The site on large ribosomal subunit protein bL27 from Phytoplasma australiense poses a mixed chemical problem: aromatic and aliphatic side chains lie among lysines, an arginine and a few acids. A binder has to cover nonpolar surface while leaving those charges paired or in water. Here the binder is an antibody Fv, with heavy-chain (HC) and light-chain (LC) residues numbered sequentially along each chain. All structures are modeled, and every binding outcome is a prediction drawn from them, not a measurement.

Target: ASKKGAGSTRNGRDSHSKRLGAKLSDGQIAKAGSIIYRQRGTKIYPGFNVGLGGDDTLFAKISGIIKYESKRGNRKKVSVYPQ

Starting binder: VH: EVQLVESGGGLVQPGGSLRLSCAASGFTFSIYKMNWVRQAPGKGLEWVGEIQNKYKGYTTHYAESVKGRFTISRDDSKNSLYLQMNSLKTEDTAVYYCARELSGFLSSLNSEENKAPWGQGTTVTVSS VL: DIVMTQTPLSLSVTPGQPASISCKSSQSLEVFEGIYDLNWVLQKPGQSPQRLIYEASNRDSGVPDRFSGSGSGTDFTLKISRVEAEDVGVYYCMQDLGDITFGQGTKLEIK

Backbone model:
């Protein structure tokens, strides 16, 4: 969630901002609930067993193997498959 | 260790049939697209076809040169990939490899699931 | 199908000298923001193929750092900074964005 109004002028750094991008990589084992990818907007869509948070964060719904998928012109997705 | 082992190659007459097998181990077979690749004597690598994982409905695609004659199947409970070859031609003479789908994108972290395993190959000879 | 074109098809190199192999694809291999599905595969004499480079520039585990990949879009290069005897074999570029396709192969030999 974005920060509004408070504390924005201290040292010029927003302490509530999250670093975007992959938090877990292709082929890595995720624990249920883990954050997989942080984004603004849906650069990557949720695939199997992946949830999309209100801020477009992608998280694992189950523990398993992460696969980033973008074959044959499909939308970029990330899925979690059981071991 | 991730391993793929092909078997079932041999000598067959034109018009005949042969079934190849590929035994997989060391990884979660059921979540990977699998491929067959062949190499004719003295020639380069040629893709034969693929079969998707169960979550993508086991859909298959084939190179034009084998379409209608070859059928790819898999048995996830046995960690096995198969190639049924019918109406064989002398041009099908090759070493046949099974190969796992390479990792997807964002593969910067080191893991065993980023390995690109190829089997040792099994030789099919189609001659009179 | 995505057509992969390698040049040269054959390369004879004095040990210790550099080598460079070009691969051009018939369409962009970009899968995500600067990430390309371009792989380099080496087949040593009498052996199965083995991947050296994935995502255009990432070396697989155990691949010596004298191997480097570069490129973007449709144009890619494999470089060997100092060729050694163990580097002999056939090098293929390969994409798995759609149906797998390979370049024609570049045979590297020591002169």
């Amino acid at each position: 969630a974005s920060k509004k109004g408070a504390g924005s002028t201290r040292n010029g750094r927003d302490s509530h901002s999250k670093r975007l991008g992959a938090k877990l990589s292709d082929g890595q084992i995720a624990k249920a609930g883990s954050i997989i990818y942080r984004q603004r907007g849906t650069k990557i869509y949720p695939g199997f067993n992946v949830g999309l948070g209100g801020d477009d964060t992608l998280f694992a719904k189950i523990s398993g193997i992460i696969k980033y998928e973008s074959k044959r012109g499909n939308r970029k997705k990330v899925s979690v498959y059981p071991q | 260790e991730v391993q793929l082992v092909e078997s079932g190659g041999g000598l067959v007459q034109p018009g005949g049939s042969l079934r190849l097998s590929c035994a997989a181990s060391g990884f979660t077979f059921s979540i990977y697209k699998m491929n067959w690749v062949r190499q004719a004597p003295g020639k380069g690598l040629e893709w034969v076809g693929e079969i998707q994982n169960k979550y993508k409905g086991y859909t298959t695609h084939y190179a034009e040169s084998v379409k209608g004659r070859f059928t790819i199947s898999r048995d996830d409970s046995k960690n096995s990939l198969y190639l049924q070859m019918n109406s064989l031609k002398t041009e099908d003479t090759a070493v046949y490899y099974c190969a796992r789908e390479l990792s997807g994108f964002l593969s910067s972290l080191n893991s065993e699931e980023n390995k690109a395993p190829w089997g040792q190959g099994t030789t099919v000879t189609v001659s009179s | 199908d995505i057509v992969m074109t390698q040049t040269p098809l054959s390369l004879s190199v004095t040990p210790g000298q550099p080598a460079s192999i070009s691969c051009k694809s018939s369409q962009s291999l970009e899968v995500f923001e600067g990430i390309y599905d371009l792989n380099w595969v080496l087949q040593k004499p009498g052996q199965s193929p083995q991947r050296l480079i994935y995502e255009a520039s990432n070396r697989d585990s155990g691949v010596p750092d004298r191997f480097s990949g570069s490129g973007s879009g449709t144009d890619f290069t494999l470089k060997i900074s100092r060729v050694e005897a163990e580097d002999v074999g056939v090098y293929y570029c390969m994409q798995d964005l759609g149906d797998i396709t390979f370049g024609q192969g570049t045979k590297l030999e020591i002169k």

## Candidate 1

With HC F105W/E113S, the binder probably binds more loosely in the prediction, so the starting design remains the parent sequence. Tryptophan covers the same target residues as phenylalanine: I44, Y68, E69, S70 and K76. Serine trades the glutamate's packing against target G27 and I65 for hydrogen bonds to D26 and G27. Packing against target Y37, F48 and Q83 diminishes elsewhere, which may outweigh the new bonds.

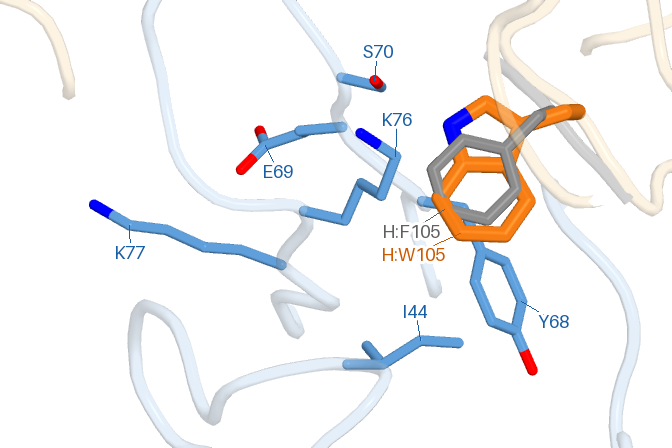
HC F105W, with the old side chain in gray, the new in orange, and target I44, Y68, E69, S70, K76 and K77 in blue. Each close-up shows one of several predicted models, with close polar atoms joined by dashes; the description keeps to bonds found in a majority of the models.

## Candidate 2

If the binder is given HC L106G and LC D37Y, it is expected to bind far worse. HC L106 rests against target Y37 and Y68 and pairs its backbone with D26, while LC D37 has no stable contact. The variant cannot be placed reliably. Glycine may cost both packing and loop rigidity, though the tyrosine could also contribute.

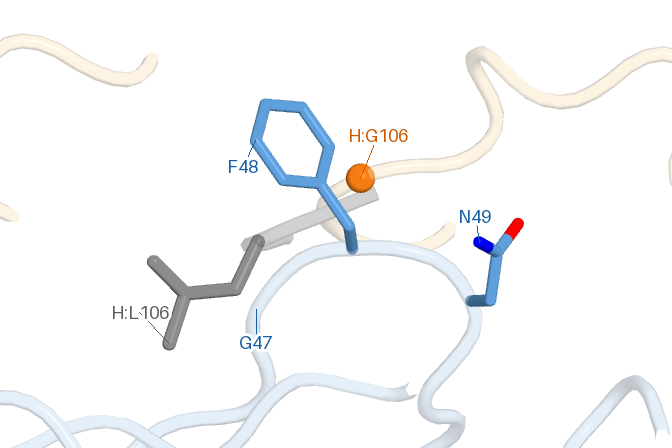
HC L106G near target G47, F48 and N49, with the old binder overlaid on the new pose.

## Candidate 3

Predicted binding after HC K56R and LC E33P deteriorates sharply. In the parent sequence, HC K56 forms a salt bridge with target E69, and LC E33 with target K43. No dependable binding mode emerges for the variant. Arginine preserves charge, whereas proline removes it and constrains the backbone, making the LC change the likelier cause.

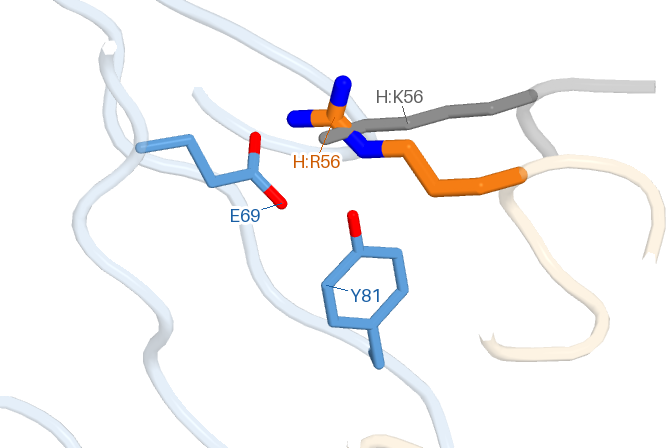
HC K56R with target E69 and Y81.

## Candidate 4

For HC I31D/N53L/L106V, modeled binding falls far below that of the parent sequence. HC I31 originally lies against target I65, K67 and Y81, and HC N53 only grazes Y81. Aspartate puts charge into a largely nonpolar contact, and the shorter valine may not reach target Y37 and Y68. The new pose is too uncertain to confirm either explanation.

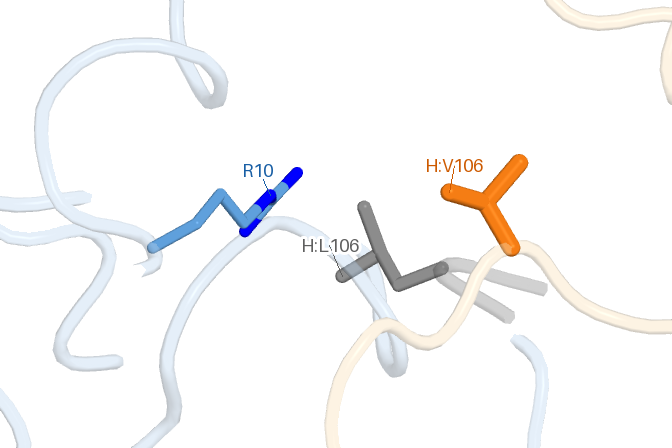
HC L106V near target R10, with the old binder overlaid on the new pose.

## Candidate 5

With HC T28L and LC E33Q, the binder is predicted to hold the target far less firmly. HC T28 touches target Q83 in the parent sequence, but the variant's contacts are unresolved. Glutamine keeps roughly the shape of LC E33 without the charge that pairs with target K43. That charge may matter, although the bulkier leucine cannot be excluded.

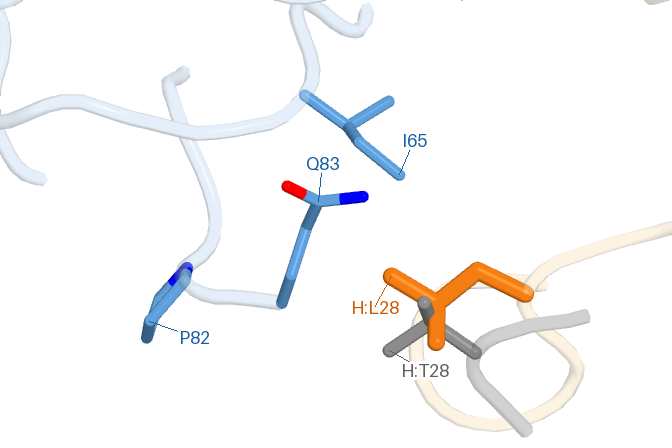
HC T28L with target I65, P82 and Q83.

## Candidate 6

When it comes to HC K56N and LC F32L, computed binding gets much worse. Asparagine cannot keep the salt bridge to target E69, and leucine lacks the flat ring that LC F32 lays against target Y37, K43 and I44. Either loss could matter, and the model offers no trustworthy pose to inspect.

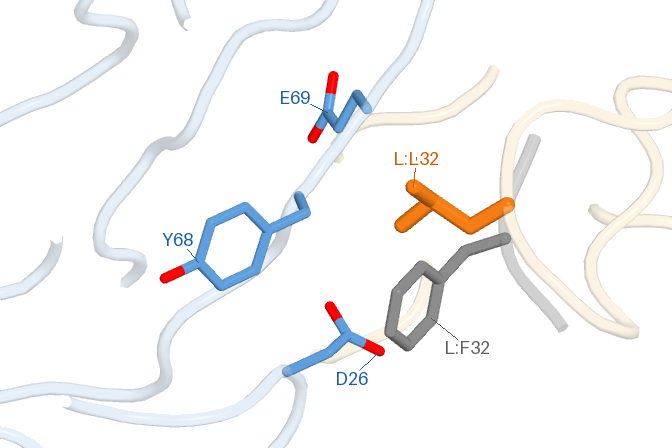
LC F32L near target D26, Y68 and E69, with the old binder overlaid on the new pose.

## Candidate 7

As for HC K33Y/E113Y/A116S, the binder is predicted to bind slightly more tightly, and this becomes the parent sequence. HC Y33 leans on target K71, where the lysine had no lasting contact. HC Y113 retains the packing against target G27 and I65, and HC position 116 stays off the interface. Elsewhere, HC E50 pairs with target K71 and HC H61 hydrogen-bonds to R72. Removing a positive charge near this basic loop may help.

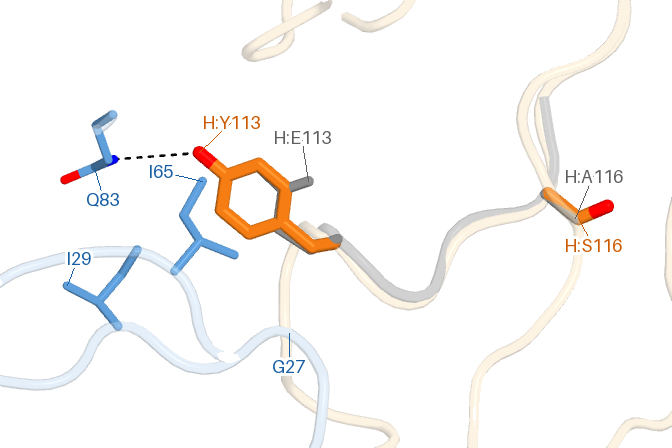
HC E113Y/A116S with target G27, I29, I65 and Q83.

## Candidate 8

Given HC Y33W and LC F32L/G98D, the binder is expected to bind about the same, and the parent sequence stays. Tryptophan preserves the contact with target K71. Leucine keeps target I44 but loses Y37 and K43, while aspartate turns a marginal contact into a salt bridge with R72. The gain and loss may cancel.

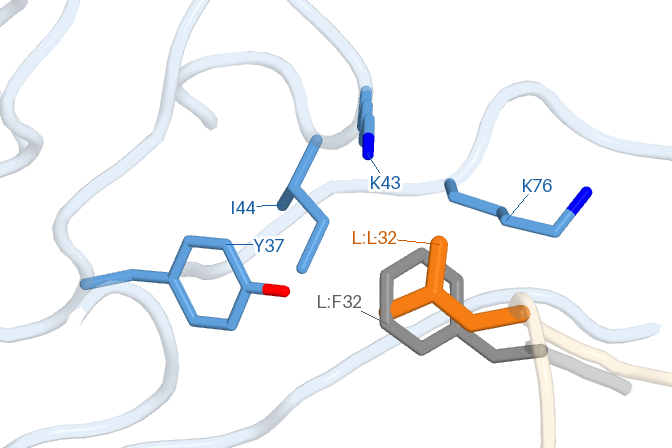
LC F32L with target Y37, K43, I44 and K76.

## Candidate 9

Modeled binding after HC L106W/S107R remains comparable, so neither change is kept. Tryptophan reproduces leucine's packing against target A22, Y37 and Y68 and its backbone bond to D26, suggesting room for a larger hydrophobe. Arginine forms a salt bridge with target D26, which serine only brushed, but the bridge from HC E101 to target K67 disappears.

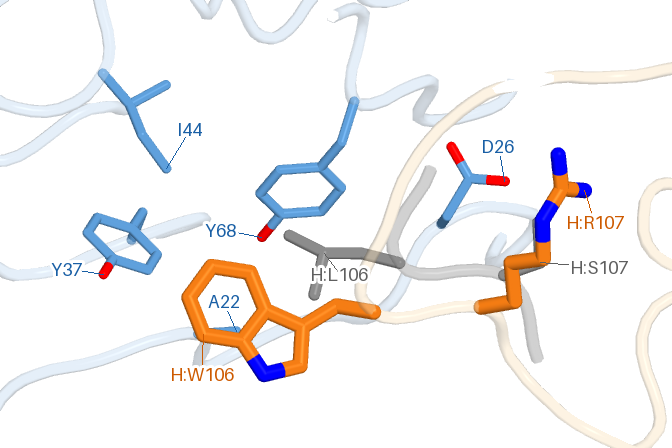
HC L106W/S107R with target A22, D26, Y37, I44 and Y68.

## Candidate 10

For HC L102M and LC L97T, predicted binding improves on the parent sequence, and both changes carry forward. Neither residue at HC 102 touches the target consistently, and LC T97 keeps leucine's backbone bond to target R72. These contacts do not explain the gain. A new salt bridge between HC E101 and target K71 suggests an indirect effect.

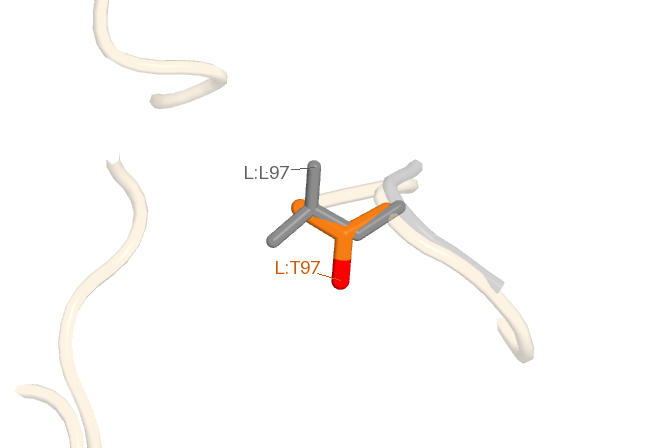
LC L97T, with no target residue near enough to draw.

## Candidate 11

With HC E50Q/K56Y, the modeled binder holds the target about as firmly, leaving the parent sequence in place. Glutamine reduces a salt bridge with target R72 to a hydrogen bond. Tyrosine replaces the bridge to target E69 with packing against F48, E69 and K77 and hydrogen bonds to E69 and K77. It also removes a positive charge near K77, so the new contacts and reduced repulsion may offset the lost bridges.

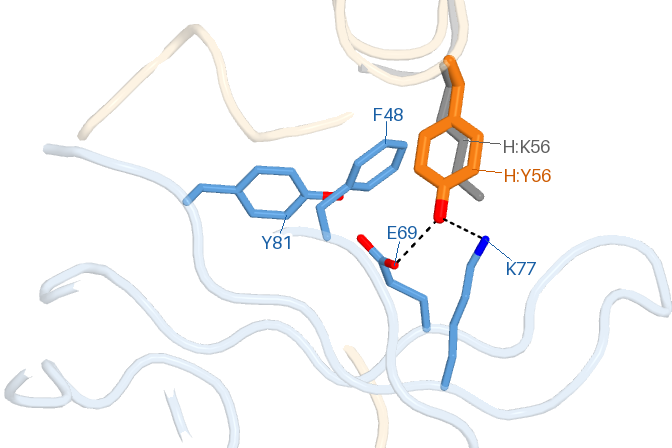
HC K56Y with target F48, E69, K77 and Y81.

## Candidate 12

Turning to HC K56G/E112P, predicted binding stays about where it was, and the changes are not retained. Glycine gives up the bridge to target E69 but also the unfavorable proximity to K77. HC position 112 makes no regular contact before or after. The lysine therefore appears dispensable in this setting.

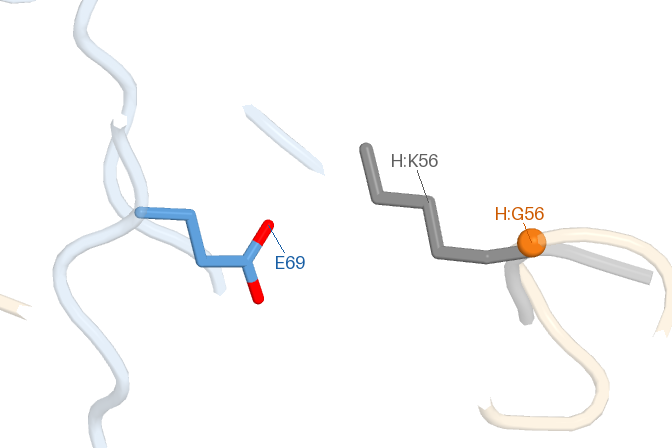
HC K56G with target E69.

## Candidate 13

As for HC E101Y/E112P, the binder is computed to bind more tightly and becomes the parent sequence. HC E101's salt bridges to target K67 and K71 vanish, and neither new residue engages the target steadily. However, HC M102 now settles against target K67 and Y81, and HC K56 against F48. A rearranged CDR-H3 may be responsible. The proline brought no net gain beside HC K56G, which points toward the tyrosine or the combination without isolating either.

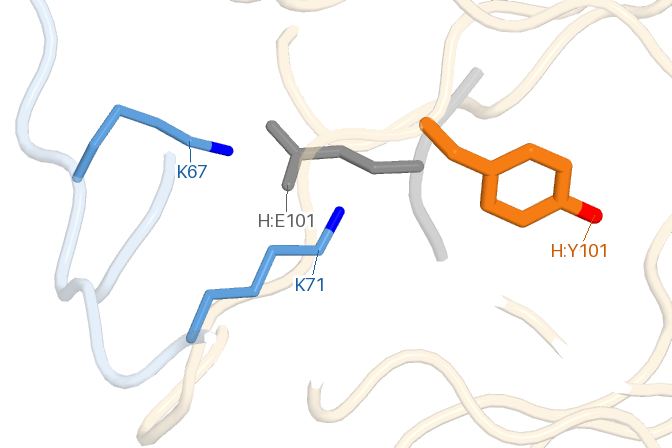
HC E101Y with target K67 and K71.

## Candidate 14

If the binder receives LC F32L/D37Y, it is expected to bind worse, so the parent sequence stands. Leucine touches target K76 instead of Y37, K43 and I44, and neighboring LC E33 loses its bridge to K43. The tyrosine adds a hydrogen bond to the backbone of target S70, where aspartate had no stable partner, but this apparently does not compensate.

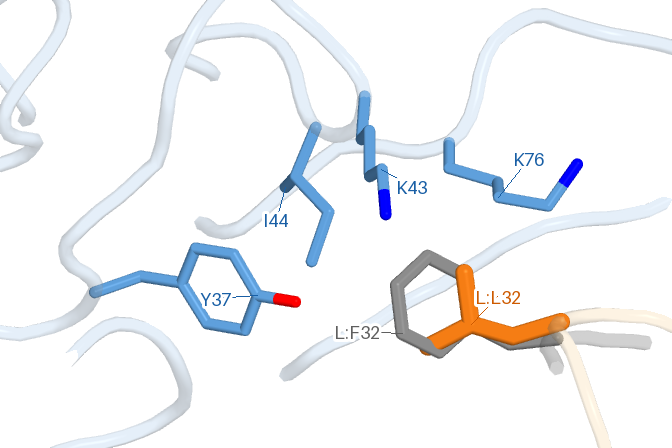
LC F32L with target Y37, K43, I44 and K76.

## What the target wants

Candidate 13 is the best design overall and is predicted to bind far better than the start. It carries HC K33Y/E101Y/L102M/E112P/E113Y/A116S and LC L97T.

Final binder: VH: EVQLVESGGGLVQPGGSLRLSCAASGFTFSIYYMNWVRQAPGKGLEWVGEIQNKYKGYTTHYAESVKGRFTISRDDSKNSLYLQMNSLKTEDTAVYYCARYMSGFLSSLNSPYNKSPWGQGTTVTVSS VL: DIVMTQTPLSLSVTPGQPASISCKSSQSLEVFEGIYDLNWVLQKPGQSPQRLIYEASNRDSGVPDRFSGSGSGTDFTLKISRVEAEDVGVYYCMQDTGDITFGQGTKLEIK

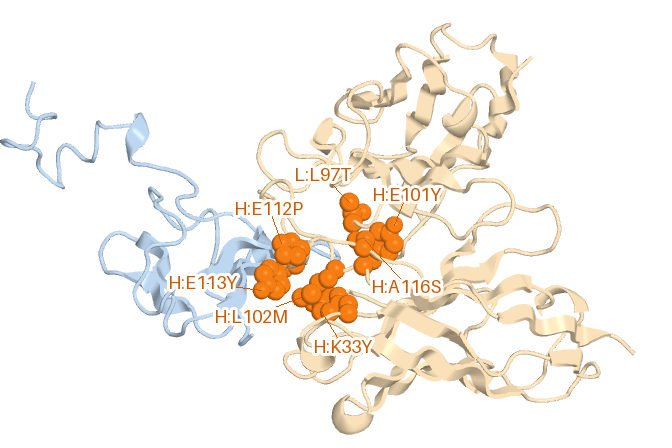
The final complex, with the target in pale blue, the binder in pale orange and side chains that differ from the start as orange spheres.

The predictions favor a hydrophobic center, with HC F105, HC L106 and LC F32 covering target Y37, I44 and Y68. HC 106 appears to need bulk: tryptophan is accommodated, whereas candidates with glycine or valine fare far worse. Enlarging HC F105 shows no benefit. HC I31, Y55, M102 and Y113 extend the packing across target I29, F48, I65 and Y81, while backbone bonds tie HC L106 and S108 to target D26 and LC T97 to R72.

Around this center, the predictions favor acids facing basic residues: LC E33 for target K43, and HC E50, LC D96 and LC D99 for target K71 and R72. Not every salt bridge is needed, since those from HC K56 and E101 can be given up in some combinations, and an added bridge does not guarantee a gain.

Because every candidate combines changes, each positional lesson is an inference. On that basis, the predictions argue against neutralizing LC E33, shrinking HC L106 or placing an acid at HC 31. They also favor keeping the ring at LC 32, where leucine breaks even only in a candidate that adds a salt bridge to target R72.